# A nanobody against bacterial S-adenosylmethionine tRNA ribosyltransferase

Target sequence: MSDGPDAETIVAAVRALLDAREPGRTVCPSEVARRLAGGNDGDWRALMPAVRRVAAERARAGELVVTQRGRAVDALRARGPIRIGYAD

Starting nanobody, numbered sequentially along the chain: QVQLAETGGGLVQPGGARTLSCAASESSSSFIIQGWYRQAPGKPRELVAEIFRNGVTFYGDSLKGRFTISRDNAANTVNLQMNNLAPEDTALYYCNAVYSSGGRYRHYWGQGTQVTVSS

Predicted complex (target, then binder):
């Protein structure tokens, strides 16, 4: 069994962060990871690959969008900071 | 249909403590996230605390250490222990639960319980 949160839990955390913001706003993967790790003191860096993977999967499904410098990118291939938002 | 019922609100003195409880009509293990939000007059609703299905907890800014969320699976409740209460903690406190079925995410909210901190 995986020690980390499942995809369903990761999506729920993304949605909770986005819903707390004005429509059209985005969040970064580290914000999601920190929430899932229980704050800055948790091992949130270990969750970053899973957050990126789930974001990419949901972007391919049309539910989320991953952007870099305002353009849609693949979260698994992009280098540098990315943003996660609701599709459209 | 999930129903959430908050109890434990009321008037409390500054420096005091209070425990809020949220009873759910379904088992706590059915939810991805359970938590507490609050809304003070003229302010947006804000996260107080949440607990994920895997047991990890998260707290709103500057509330960690004063507030503790816990889940009692036998009682089917989610509890919020609030310590060292101050006037800025005066708010309507809402229980929240997130359920997912078939890829759809549903939020359920209680009606809220008022906590008022005044001397």
């Amino acid at each position: 069994m995986s020690d980390g949160p499942d995809a369903e839990t990761i999506v729920a955390a993304v949605r909770a962060l986005l819903d707390a913001r004005e429509p059209g706003r985005t969040v970064c993967p580290s914000e999601v990871a920190r929430r899932l790790a229980g704050g800055n003191d948790g091992d949130w860096r270990a969750l970053m690959p899973a957050v990126r993977r789930v974001a990419a999967e949901r972007a391919r499904a049309g539910e989320l969008v991953v952007t870099q410098r305002g353009r849609a990118v693949d979260a698994l291939r992009a280098r540098g900071p990315i943003r996660i938002g609701y599709a459209d | 249909q999930v129903q959430l019922a908050e109890t434990g609100g009321g008037l409390v003195q500054p420096g005091g403590a209070r425990t809020l409880s949220c009873a759910a009509s379904e088992s706590s293990s059915s939810f991805i996230i359970q938590g507490w939000y609050r809304q003070a007059p003229g302010k947006p609703r804000e996260l107080v605390a949440e607990i994920f299905r895997n047991g990890v907890t998260f707290y709103g800014d500057s509330l960690k250490g004063r507030f503790t969320i816990s889940r009692d699976n036998a009682a089917n409740t989610v509890n919020l222990q609030m310590n060292n209460l101050a006037p800025e903690d005066t708010a309507l406190y809402y229980c929240n639960a997130v359920y997912s079925s078939g890829g759809r995410y549903r939020h359920y909210w209680g009606q809220g319980t008022q906590v008022t901190v005044s001397s």

All structures here are computer models, and every effect on binding is predicted from them rather than measured.

## 1. I32S/V56T

With I32S/V56T, the design ranks far lower than the starting nanobody, our reference. In CDR1, I32 lies against the target helix at E8, T9 and A12, while V56 in CDR2 meets target A37. The variant cannot be placed reliably. Losing nonpolar surface is a plausible cause, though either edit could be responsible.

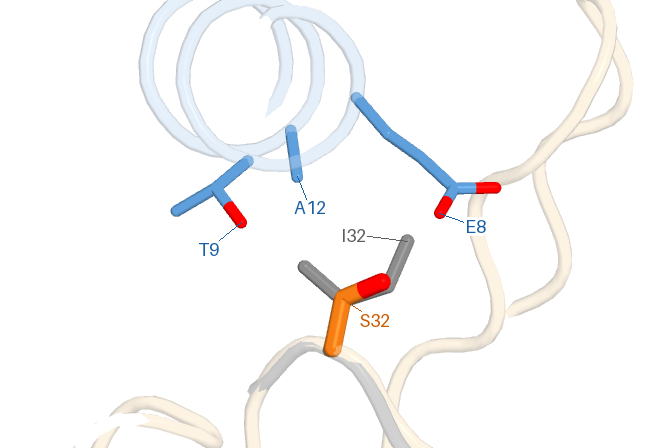
I32S overlaid on the reference pose, with the old side chain gray, the new one orange, and target E8, T9 and A12 blue. In every panel, a dashed line is a polar contact in that particular model; only those that persist from model to model count as bonds in the text.

## 2. F58S

F58S makes predicted binding much weaker. In the reference, this CDR2 ring covers target R35 and the loop glycines G38 and G39; with serine, no convincing binding mode emerges. Glycines leave their backbone accessible to a flat ring, and serine is probably too small to replace that cover.

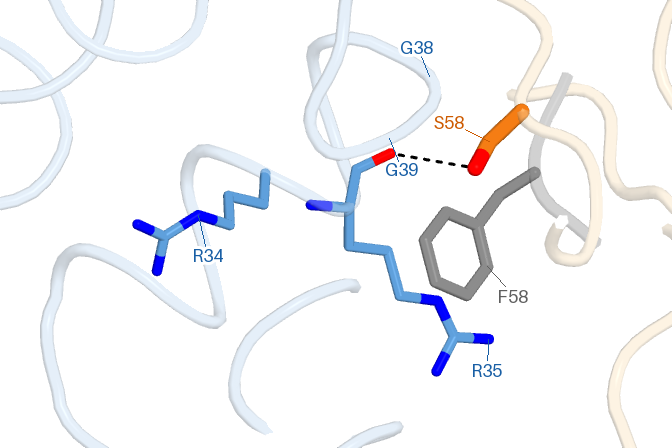
F58S beside target R34, R35, G38 and G39.

## 3. I32F/S100R

The pair I32F/S100R is computed to be strongly unfavorable, and its position on the target is uncertain. Phenylalanine may fit poorly where I32 meets target E8, T9 and A12. In CDR3, S100 touches and hydrogen-bonds to target E8, and although arginine offers a complementary charge, it may be too long for the space.

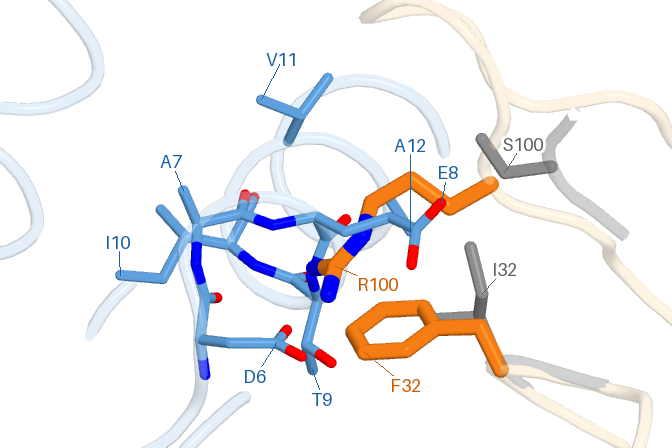
I32F/S100R superposed on the reference pose, along target residues D6 to A12.

## 4. I32R/N54V

I32R/N54V ranks far below the reference, with no dependable model of the complex. N54 in CDR2 only grazes target P5, so I suspect the charge introduced at position 32, against the target helix. Small, aromatic and charged replacements for I32 have all fared badly, though always alongside another edit.

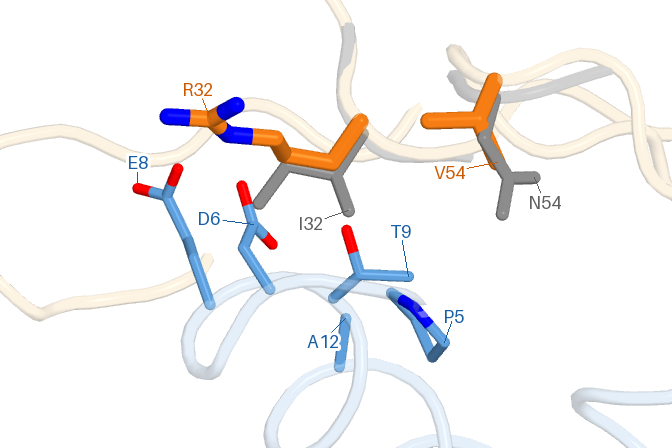
I32R/N54V laid onto the reference pose near target P5, D6, E8, T9 and A12.

## 5. H107Q

H107Q gives stronger predicted binding, and this design becomes the reference. The CDR3 histidine hardly reaches target D19, whereas glutamine hydrogen-bonds to it. The flexible amide presumably presents a donor to the carboxylate more easily than the ring does.

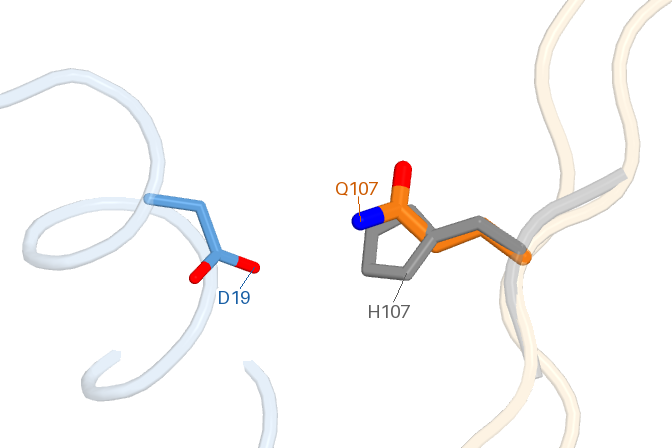
H107Q next to target D19.

## 6. F58E/Y105W

Predicted binding is much weaker with F58E/Y105W, and the variant has no trustworthy placement. Glutamate removes the ring that covers target R35, G38 and G39, a loss already costly in design 2. In CDR3, Y105 hydrogen-bonds to the backbone of target E8 and rests against V11, A12 and R15. Tryptophan may disturb that arrangement, but its effect cannot be separated out.

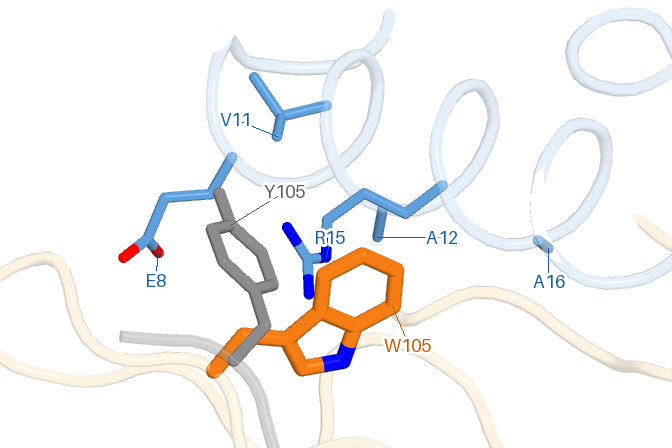
Y105W overlaid on the reference pose, with target E8, V11, A12, R15 and A16.

## 7. S30N/V98W

S30N/V98W ranks higher, and both edits join H107Q in the reference. V98 in CDR3 only brushes target A12, while tryptophan extends across R15, A16 and D19. Elsewhere, framework Y37 gains a hydrogen bond to target R35, and binder Y105 loses its bond to the target E8 backbone. Position 30 in CDR1 makes no persistent contact before or after, so the added coverage at 98 is the likelier explanation.

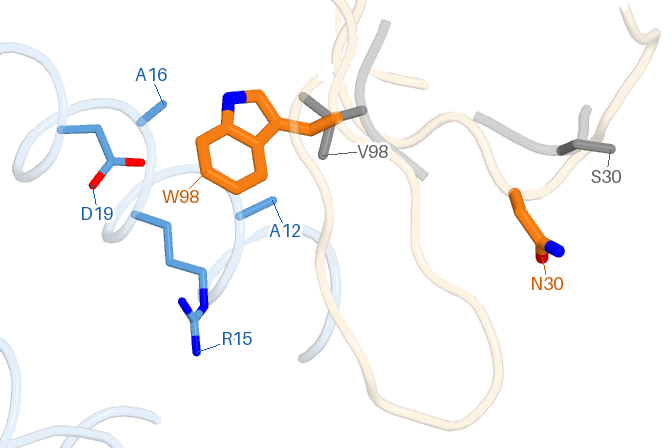
S30N/V98W with target A12, R15, A16 and D19.

## 8. N54S/W98D

N54S/W98D is computed to be highly unfavorable. Aspartate gives up the ring's contacts with target R15, A16 and D19 and scarcely reaches A12; it may also be repelled by D19. Binder S100 and Y105 lose their packing against target E8 and V11, respectively. Serine at 54 forfeits only a faint touch on target G4 and P5, which probably matters less.

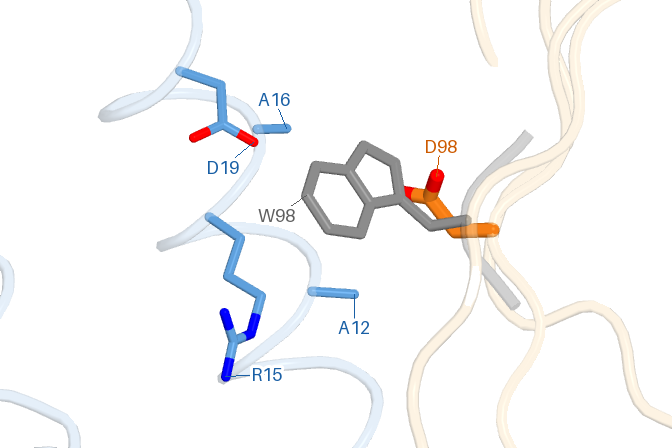
W98D facing target A12, R15, A16 and D19.

## 9. W98Y/Y105Q

W98Y/Y105Q strengthens predicted binding and is carried forward as the new reference. Tyrosine at 98 still covers target R15 and A16, and now hydrogen-bonds to D19. Glutamine at 105 gives up packing against target E8 and V11, retains A12 and R15, and hydrogen-bonds to the backbone of E8 and A12. Binder F52 also gains contact with target A13, while S100 packs less against target E8. Both edits trade bulk for polar bonding, and either could supply the gain.

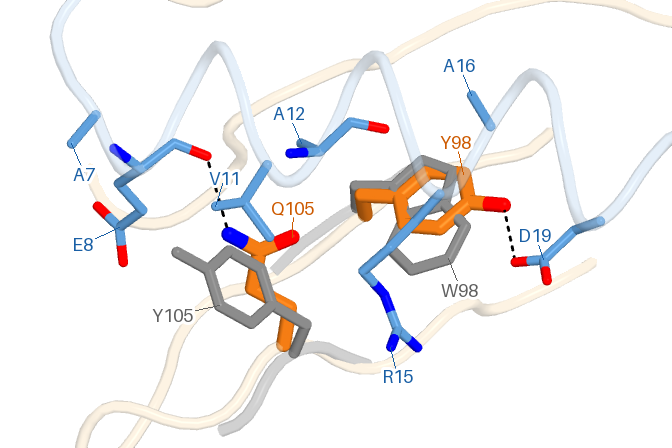
W98Y/Y105Q along target E8, V11, A12, R15, A16 and D19.

## 10. N54H/Y98L

The N54H/Y98L design ranks lower. Histidine settles against target G4, P5 and L36 and bonds to the L36 backbone, while binder V56 picks up target A37. Leucine, however, contacts target A12 in place of R15, A16 and D19. Binder I32 also loses target A12, and target R35 loses its hydrogen bond from Y37 and its packing with E50 on the binder. These losses apparently outweigh the new contacts.

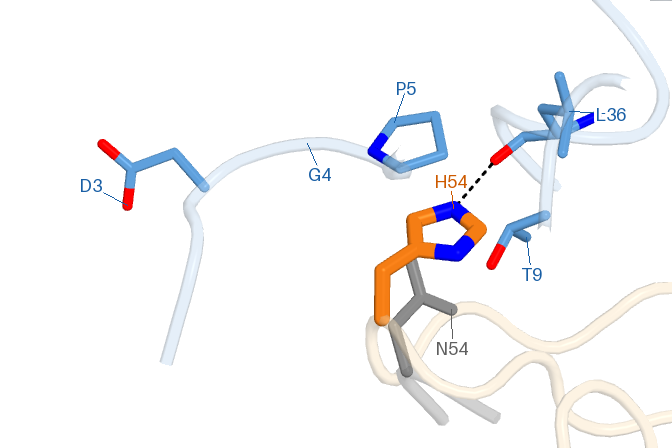
N54H among target D3, G4, P5, T9 and L36.

## 11. E50D/N54M

E50D/N54M leaves predicted binding essentially unchanged, so the reference stays. In CDR2, the shorter aspartate keeps the salt bridge from position 50 to target R35 but loses the accompanying packing. Methionine at 54 exchanges a glancing contact with target P5 for a fuller one with T9. The effects may both be small, or they may cancel.

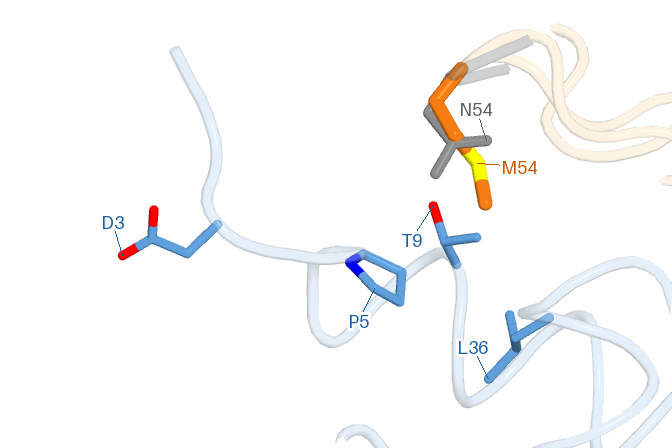
N54M near target D3, P5, T9 and L36.

## 12. R53K/Y98L

R53K/Y98L ranks far lower and yields no reliable complex. In the reference, R53 in CDR2 forms salt bridges with target D6 and E8, and lysine preserves that charge. Leucine removes the ring and hydroxyl that engage target R15, A16 and D19, making it the more obvious suspect.

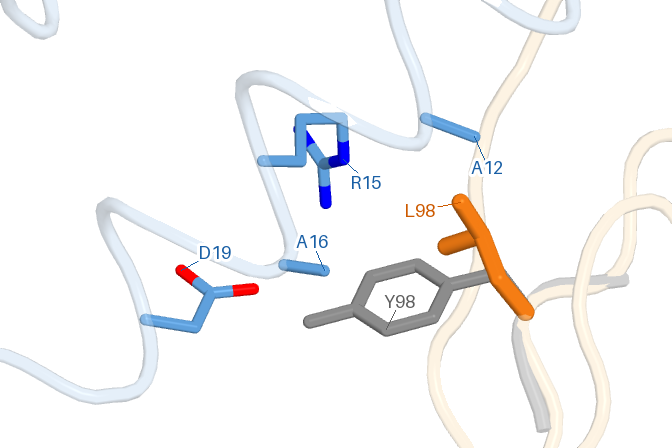
Y98L superposed on the reference pose beside target A12, R15, A16 and D19.

## 13. R53S/Y98E

For R53S/Y98E, predicted binding is far weaker and the binding mode is unresolved. Serine cannot replace the salt bridges to target D6 and E8. Glutamate at 98 could in principle pair with target R15, but it sacrifices the ring and puts an acid where the reference donates a hydrogen bond to target D19. Both edits plausibly cost something.

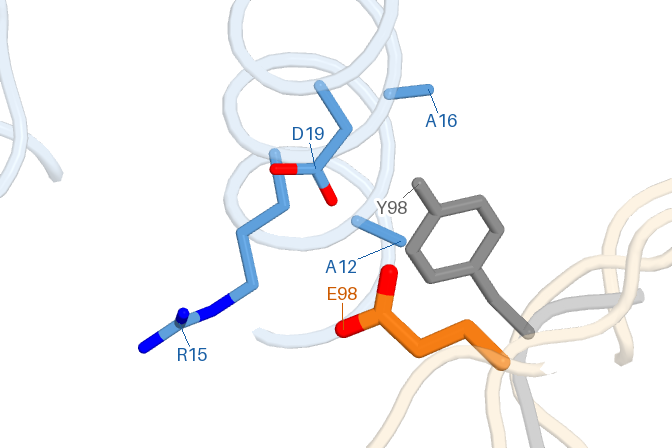
Y98E with target A12, R15, A16 and D19.

## 14. Y98M

On its own, Y98M is computed to be unfavorable. Methionine lies against target A12 and R15, losing tyrosine's contact with A16 and its hydrogen bond to D19. Binder Q107, which no longer bonds to target D19 in the reference, regains that bond without making up the difference. A flexible hydrophobic chain seems an incomplete substitute for the phenol ring.

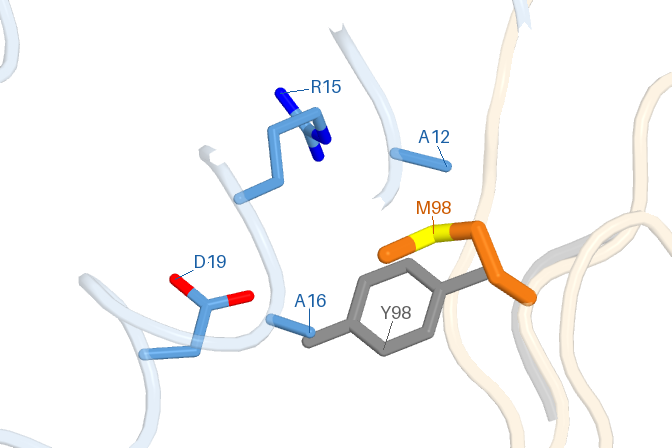
Y98M opposite target A12, R15, A16 and D19.

## 15. V56I/Q105Y

V56I/Q105Y ranks below the reference. Either side chain at 56 merely skims target L36, A37 and G38. Tyrosine at 105 recovers packing with target E8 and V11, as binder S100 does with E8, but loses the hydrogen bond to the target A12 backbone. That bond may be worth more than the extra surface, although V56I could also contribute.

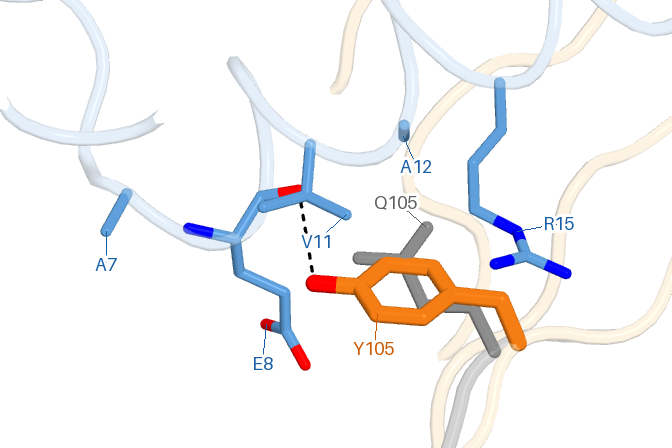
Q105Y alongside target A7, E8, V11, A12 and R15.

## 16. R53K

R53K ranks about level with the reference and is not kept. Lysine maintains the salt bridges to target D6 and E8, suggesting that charge matters more here than arginine's shape. The drop in design 12 therefore probably comes from Y98L, alone or in combination with lysine.

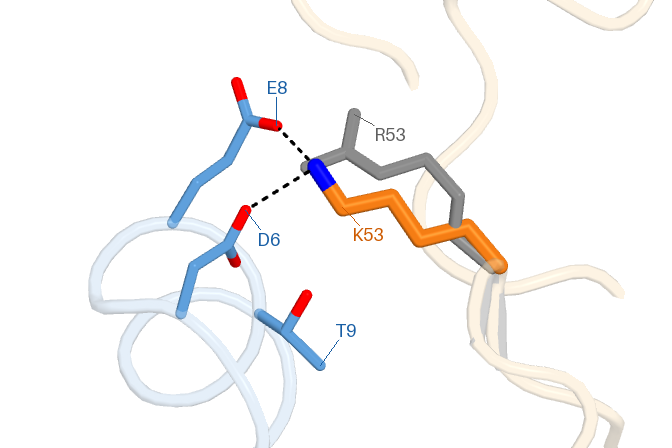
R53K near target D6, E8 and T9.

## What this target wants from a binder

The best is design 9, which carries S30N/V98Y/Y105Q/H107Q relative to the start. It ranks far higher than the starting nanobody, and its interface is modelled with confidence.

Final sequence: QVQLAETGGGLVQPGGARTLSCAASESSSNFIIQGWYRQAPGKPRELVAEIFRNGVTFYGDSLKGRFTISRDNAANTVNLQMNNLAPEDTALYYCNAYYSSGGRQRQYWGQGTQVTVSS

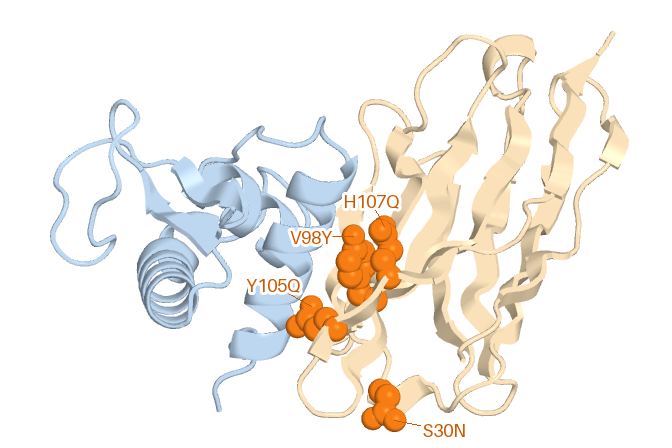
The final complex, with the target pale blue, the binder pale orange and side chains that differ from the start as orange spheres.

Along the target helix from E8 to D19, the predictions favor nonpolar cover combined with well-placed hydrogen bonds. Binder I32 and I33 cover target A12, and the small S100 bonds to target E8. Binder position 98 does best with an aromatic ring spanning target R15 and A16, with tyrosine also bonding to D19. Glutamine appears preferable at 105, where it reaches the helix backbone. It also improves on histidine at 107, although its bond to target D19 is absent from the final model.

Around target R35, the favored designs have rings at binder F52 and F58, a hydrogen bond from Y37 and an acid at 50; of these, only F58 is tested alone. Target D6 and E8 pair with a positive charge at binder 53, either arginine or lysine.

The predictions argue against removing the ring at 58, placing acidic or aliphatic residues at 98 and, less certainly, replacing I32 or dropping the charge at 53. Extra contacts at binder 54 bring no net gain in the combinations tried.